Client: The target is a Bacillaceae phosphoserine phosphatase, the negative regulator of sigma-B: MTLSNQSDKKIDIYGYQVPKKSQVICGDRYFWIDTKDYFLCVLSDGLGSGEAAYMASSAVIREIEQSHDEDVQTLMEKCNKALKSTRGAAVAIIKVYYKSREFVYSCVGNLNFYLFYPSDKLIYPLPVMGYLSGKPQRFNTQRYSYVPNSKFLFHSDGVEPRSIKSLLRTSMSLDELVVRVRQNEHLRTDDFTFIAGFLS

The starting nanobody, numbered sequentially, is: QVQLQESGGGLVQAGGSLRLSCAGSGRTDDIETAAWFRQAPGKEREFVSSIDFRLGDTVYRDSVKGRFTIARDNAANAVYLQMNSLKPEDTAVYYCAARGIGGSYKYWGQGTQVTVSS

Modelled complex:
């Protein structure tokens, strides 16, 4: 971190993306911000391919850039509005509140978030089917606690890990987890995007 | 490695204008978005405006919309913030920042002071 002497590390994070093999531009986009009070990450998969998909997912990122202090439900509603006049996008948002050790998650579309507790419990908040495009939408915004040393994987449908629980259980460092997820990148049939994190 | 350098700050009367510049150097080929942030004393750093290098799309914080304009000069490898109708509440250190295809803003300038007198 280069922004301040506020280096009290509460999350260790890594993001990775490579476009679908037939493409040079990725329709998946991700963005995060880490403040003293919270960490927020958005992952979006624009409908279609190429520039149309990039335009849709980019509209989501731009909304999050200006509104990240809002709660997750409000952010999902704002992203939906921002996607009006685009092809639409899958959108997933996680917001981690450091003081209370809670996270809030909401997802519409084929994006996945998994969090693994050191107690050998896996949390998989379910997505709502469909996509955001500015039309009325129901959300399933869920709140969970986490504990120190919880690990997470947040990914698009181009990342197809076979054994998520085992992967998170047995990866002892963020670097190890990242290497193991990336091992299957060459098998991808879609944009390959993931964010991995270790929570303190 | 990308380096960003801001210039153009200063003291101006309310209602006046300033133009900030952000010059980029180093390996800038992976930069996808540039932005301006600002930080007033005792407050958190806040987003002001951004420009997407591929689409040319711009975003503005509501409180500056219609008064500030962000623009890119690709040939000069520079980004500008034209600030019109300045108010005392715009007083802050303004930072240029840049990010790639994902994640957070990775590269930051040193900041330039803007002071708007009432």
């Amino acid at each position: 971190m280069t922004l301040s002497n506020q280096s009290d590390k509460k999350i260790d994070i890594y993001g990775y993306q490579v476009p679908k093999k037939s493409q040079v531009i990725c329709g998946d986009r991700y963005f995060w911000i880490d403040t003293k009070d919270y960490f927020l990450c958005v992952l979006s998969d624009g409908l279609g391919s190429g520039e149309a998909a990039y335009m849709a997912s980019s509209a989501v990122i731009r909304e999050i850039e200006q509104s990240h202090d809002e709660d997750v439900q409000t952010l999902m509603e704002k992203c939906n509005k921002a996607l009006k006049s685009t092809r639409g996008a899958a959108v997933a948002i996680i917001k981690v509140y450091y003081k209370s050790r809670e996270f809030v998650y909401s997802c519409v579309g084929n994006l996945n978030f998994y969090l693994f507790y050191p107690s050998d419990k896996l949390i998989y908040p379910l997505p709502v089917m469909g996509y955001l495009s500015g039309k009325p939408q129901r959300f399933n915004t869920q709140r969970y606690s986490y504990v120190p040393n919880s690990k997470f994987l947040f990914h698009s449908d181009g990342v197809e890990p076979r054994s998520i629980k085992s992967l998170l259980r047995t990866s002892m460092s963020l670097d190890e987890l990242v290497v193991r997820v990336r091992q299957n990148e060459h098998l991808r049939t879609d944009d390959f995007t993931f964010i991995a994190g270790f929570l303190s | 490695q990308v380096q960003l350098q801001e210039s153009g700050g200063g003291l101006v009367q309310a209602g006046g204008s300033l133009r900030l510049s952000c010059a980029g150097s180093g390996r800038t080929d992976d930069i996808e978005t540039a932005a301006w942030f600002r930080q007033a004393p005792g407050k958190e750093r806040e987003f002001v405006s951004s420009i997407d290098f591929r689409l040319g799309d711009t975003v503005y914080r509501d409180s500056v919309k219609g008064r500030f304009t962000i623009a890119r000069d690709n040939a000069a490898n520079a980004v500008y913030l034209q600030m019109n109708s300045l108010k005392p509440e715009d007083t802050a250190v303004y930072y240029c920042a840049a990010r790639g295809i994902g994640g957070s803003y990775k590269y930051w300038g040193q900041g330039t002071q803007v002071t708007v007198s009432s």

Consultant: All structures and outcomes here are computed rather than measured, with each mutation's effect inferred from how a model scores the interface.

Client: What do E32R and S104R do to the binder?

Consultant: The predicted effect is strongly negative. In the parent, CDR1's E32 hydrogen-bonds to the target's Y54, and CDR3's S104 rests against its W32. The mutant cannot be placed reliably, so it is unclear which long, positive side chain is responsible.

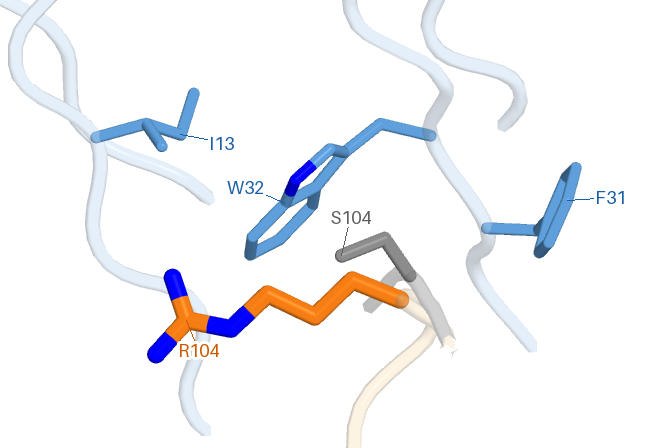
S104R overlaid on the parent's pose near the target's I13, F31 and W32, with old side chains gray, new ones orange and target residues blue. The close-ups each come from a single predicted structure, whose polar contacts are dashed; only those that persist from model to model count as bonds in the text.

Client: What about R99W with Y105F?

Consultant: That mutant is far inferior by the score. Both original CDR3 residues lie against the target's F31 and engage its E65, R99 by a salt bridge and Y105 by a hydrogen bond. The mutant's pose is uncertain, but losing both the charge and the hydroxyl could leave E65 poorly partnered.

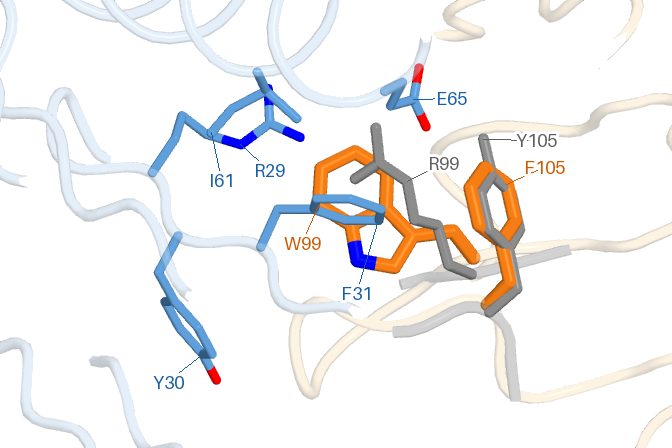
R99W and Y105F overlaid on the parent's pose, near the target's F31 and E65.

Client: And I101S, also in CDR3?

Consultant: It is predicted to be helpful, and becomes the parent. Isoleucine leans on the target's Q17 and makes a backbone hydrogen bond to its R29. Serine hydrogen-bonds to Q17, touches R29 and pairs backbones with Y30, suggesting that a small polar residue suits these strands. The binder's R54 also gains a salt bridge to the target's E51.

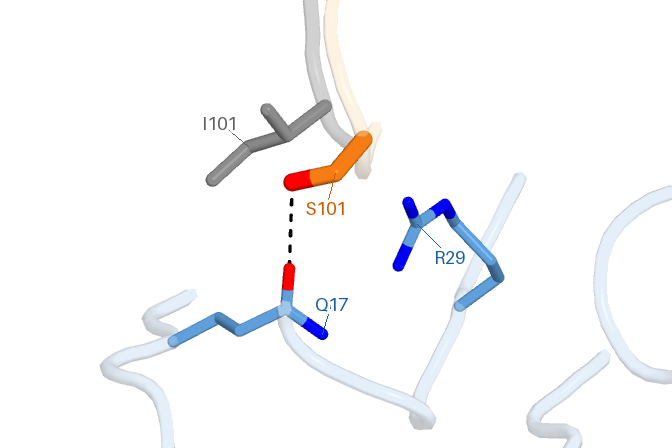
I101S beside the target's Q17 and R29.

Client: How do E32V and G103Y fare?

Consultant: They are predicted to be very harmful, leaving no dependable pose. In this parent, E32 forms a salt bridge with the target's R29, while CDR3's G103 pairs backbones with its Y30 and W32. Valine removes the charge, and tyrosine may crowd that close approach.

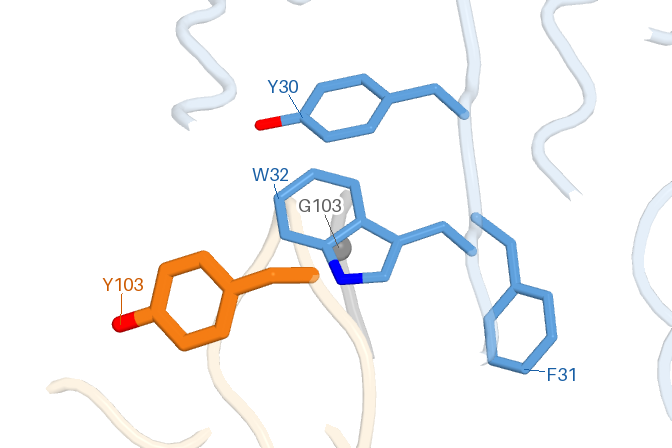
G103Y near the target's Y30, F31 and W32.

Client: What happens with D57Y and R99K?

Consultant: The predicted effect is sharply negative. At CDR2 position 57, tyrosine trades a salt bridge with the target's R62 for packing against M55 and R62. K99 keeps arginine's contacts with the target's F31 and E65, but sits near its positive R29. Repulsion is a doubtful explanation, since R99 does the same in the starting design.

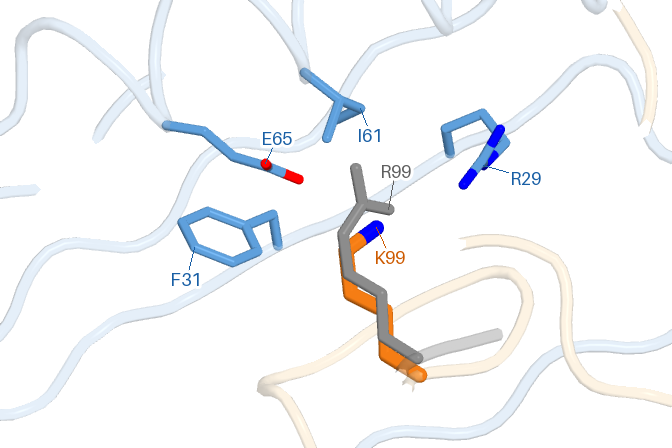
R99K among the target's R29, F31, I61 and E65.

Client: And D52Q with L55Q, both in CDR2?

Consultant: The pair is inferior by the score. Q52 hydrogen-bonds to the target's Y54, S58 and R62, but gives up aspartate's salt bridge to R62. Q55 keeps leucine's contact with the target's Y54 and loses M55. The extra hydrogen bonds apparently do not compensate for the lost charge or hydrophobic packing.

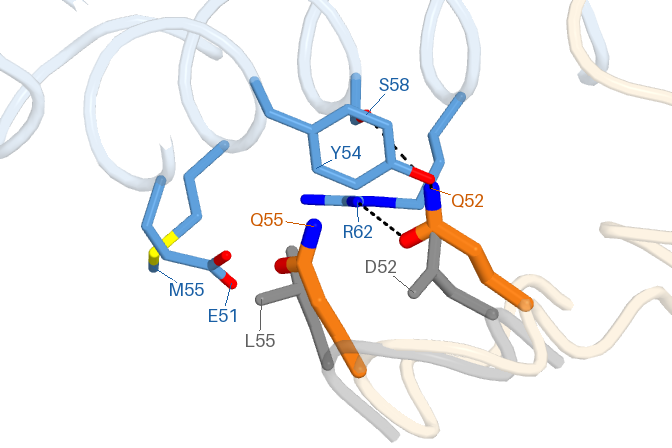
D52Q and L55Q near the target's Y54, M55, S58 and R62.

Client: What about D52T alone?

Consultant: It is predicted to be very harmful. Aspartate engages the target's Y54 and R62, whereas threonine makes no lasting contact, and the binder's L55 loses the target's M55. A short, branched, neutral side chain seems ill suited to reaching this helix.

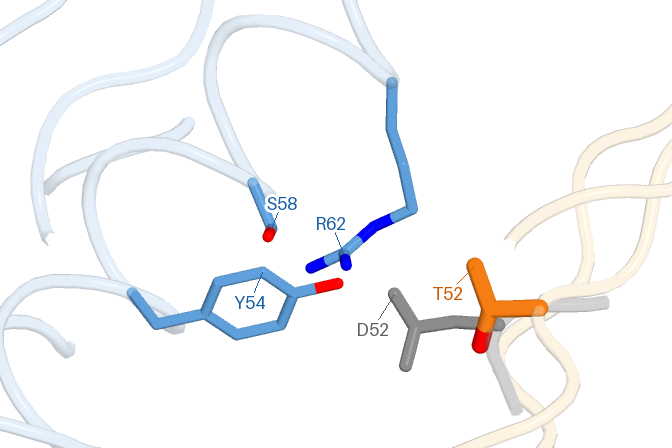
D52T with the target's Y54, S58 and R62.

Client: How does L55W with R99P turn out?

Consultant: By the score it is far inferior, and the model cannot settle on a pose. Tryptophan may be too bulky for leucine's place against the target's Y54 and M55. Proline removes the salt bridge to the target's E65 and constrains CDR3. Either could be responsible.

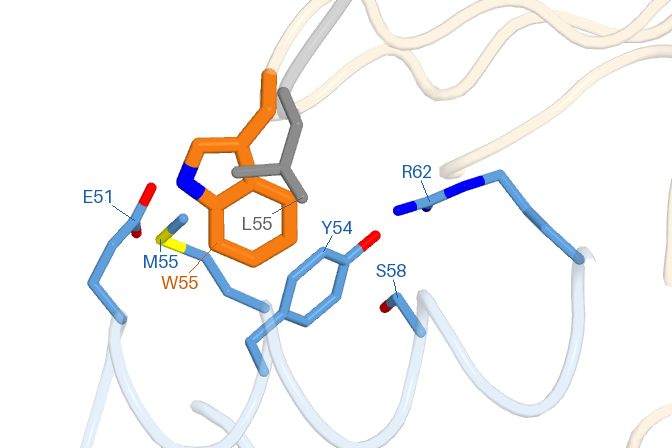
L55W overlaid on the parent's pose, near the target's Y54 and M55.

Client: What do D57A and S104G do?

Consultant: Their predicted effect is positive, so both enter the parent. A57 still touches the target's R62 without the salt bridge, and G104 only grazes its W32. The binder's S50 regains a hydrogen bond to the target's E65, while S101 loses its contacts with Q17 and R29. Smaller residues may let the loops settle, but the contacts do not clearly explain the gain.

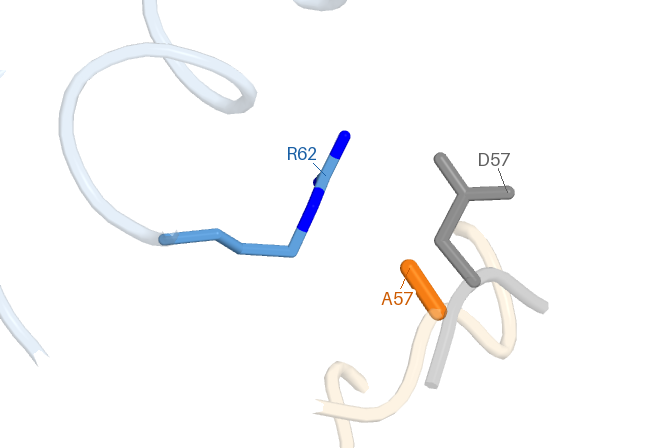
D57A beside the target's R62.

Client: And G103S?

Consultant: This mutant is far inferior by the score. Glycine pairs backbones with the target's Y30, and with serine the placement becomes uncertain. Since so small an addition is enough, the position probably needs glycine's compactness or backbone freedom.

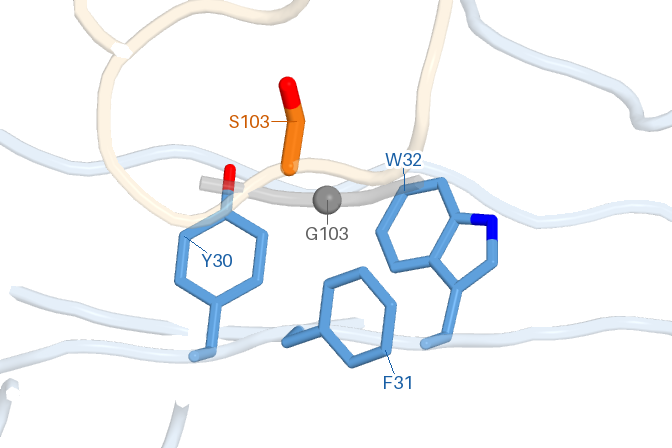
G103S near the target's Y30, F31 and W32.

Client: What about D52E with T58P, in CDR2?

Consultant: The pair is predicted to be helpful and is carried forward. D52 only brushes the target's Y54 in this parent, whereas the longer glutamate lies against it and forms a hydrogen bond. P58 just reaches the target's R62, where threonine has no stable contact. The binder's framework D62 also gains a hydrogen bond to the target's Q66.

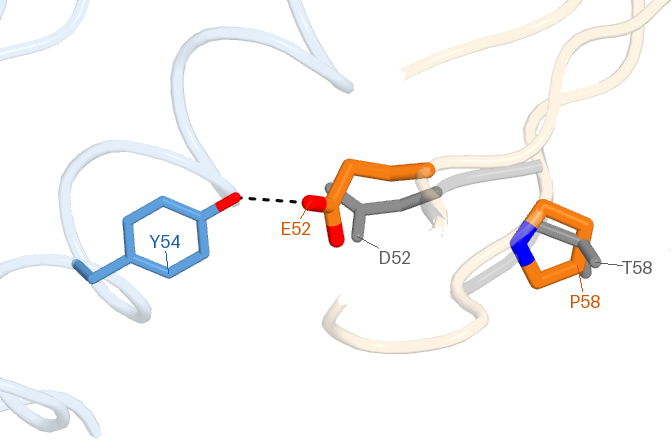
D52E and T58P, with the target's Y54.

Client: How does E32P do?

Consultant: Its predicted effect is strongly negative, with no trustworthy pose. Proline removes the salt bridge to the target's R29 and may distort CDR1. The result fits a need for acid here, as do the earlier paired arginine and valine mutations.

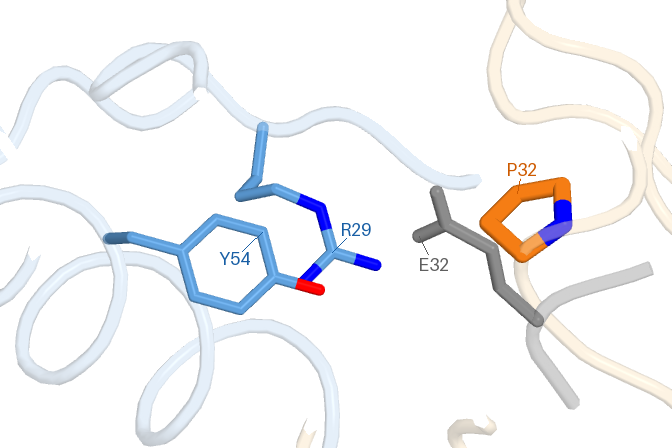
E32P near the target's R29 and Y54.

Client: And L55I together with G103S?

Consultant: They are predicted to be very harmful. I55 keeps leucine's contacts with the target's Y54 and M55. S103 rests against the target's W32 but loses the backbone bond to Y30. G103S is already damaging alone, so this says little against isoleucine.

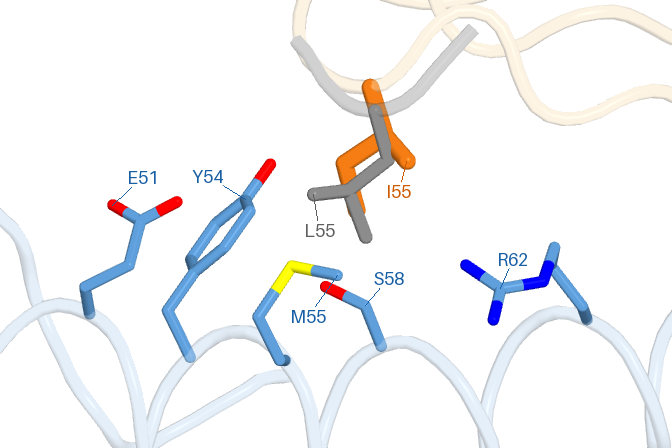
L55I near the target's Y54 and M55.

Client: What happens with R54G and Y105S?

Consultant: The mutant is far inferior by the score, and sits differently on the target. CDR2's R54 lies against the target's I25 and Y54 and forms a salt bridge with E51, while Y105 engages the target's F31 and E65. Neither small replacement holds a contact, so two likely anchors disappear together.

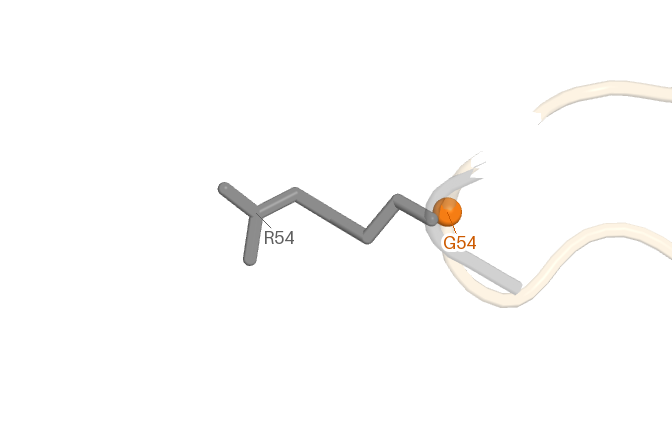
R54G, with the parent overlaid on the mutant's pose.

Client: What about P58R and R99I?

Consultant: The predicted effect is heavily negative, and the pose is unresolved. Isoleucine cannot replace R99's salt bridge to the target's E65. Arginine at 58 might also be repelled by the target's R62, though the two effects cannot be separated.

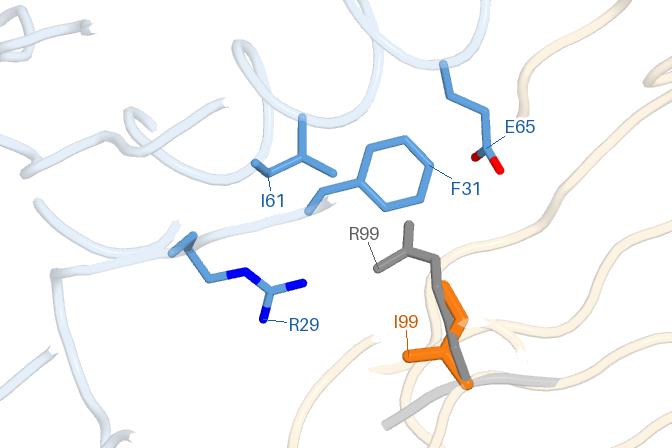
R99I overlaid on the parent's pose, near the target's F31 and E65.

Client: And P58A?

Consultant: It is predicted to be harmless, with no real gain, so the parent keeps proline. The faint contact with the target's R62 disappears, as does the bond from the binder's D62 to the target's Q66. Neither seems important, which hints that D52E matters more in the earlier pair.

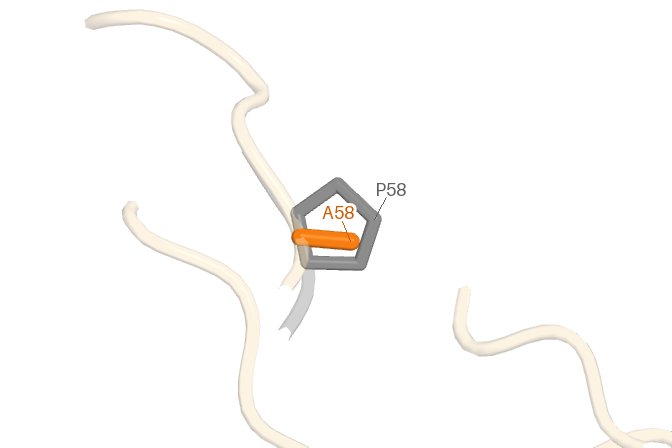
P58A in close-up.

Client: How do R99Q and G104E fare?

Consultant: By the score they are far inferior, with no reliable placement. Glutamine lacks the charge to pair with the target's E65, and glutamate adds bulk and charge where glycine skims the target's W32.

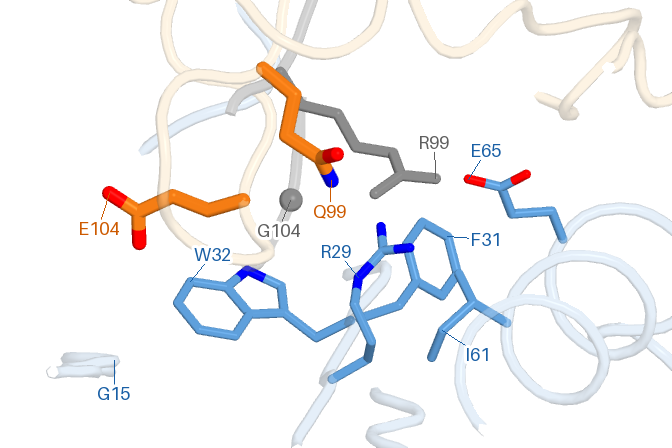
R99Q and G104E overlaid on the parent's pose, near the target's F31, W32 and E65.

Client: Which design is best overall?

Consultant: The one carrying D52E, D57A, T58P, I101S and S104G. It is far superior to the start by the score, and its predicted interface is confident: QVQLQESGGGLVQAGGSLRLSCAGSGRTDDIETAAWFRQAPGKEREFVSSIEFRLGAPVYRDSVKGRFTIARDNAANAVYLQMNSLKPEDTAVYYCAARGSGGGYKYWGQGTQVTVSS

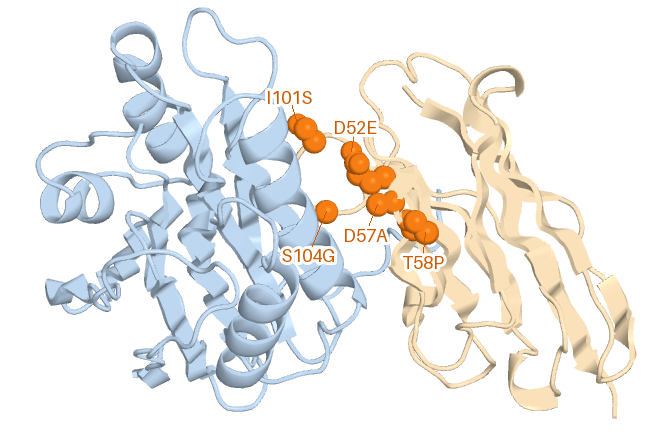
The final complex, with the target pale blue, the binder pale orange and mutated side chains as orange spheres.

Client: What does this target want from a binder?

Consultant: The predictions favor polar partners for the target's E65, supplied by the binder's S50, R99 and Y105, with the last two also covering the target's F31. Every mutant lacking R99 fares much worse, though each carries another mutation. They also favor glycine at 103 for backbone pairing with the target's Y30, and an acid at 32 facing its R29.

Along the target's helix, the favored CDR2 has an acid at 52 reaching Y54, arginine at 54 pairing with E51, and an aliphatic residue at 55 against Y54 and M55. Small residues suit binder positions 57, 101 and 104, while 58 accepts proline or alanine.

The clearest things to avoid are serine at 103, threonine at 52 and proline at 32, each predicted to be very harmful alone. Large side chains at 104 and loss of R54 or Y105 also look risky, on evidence from paired mutations only.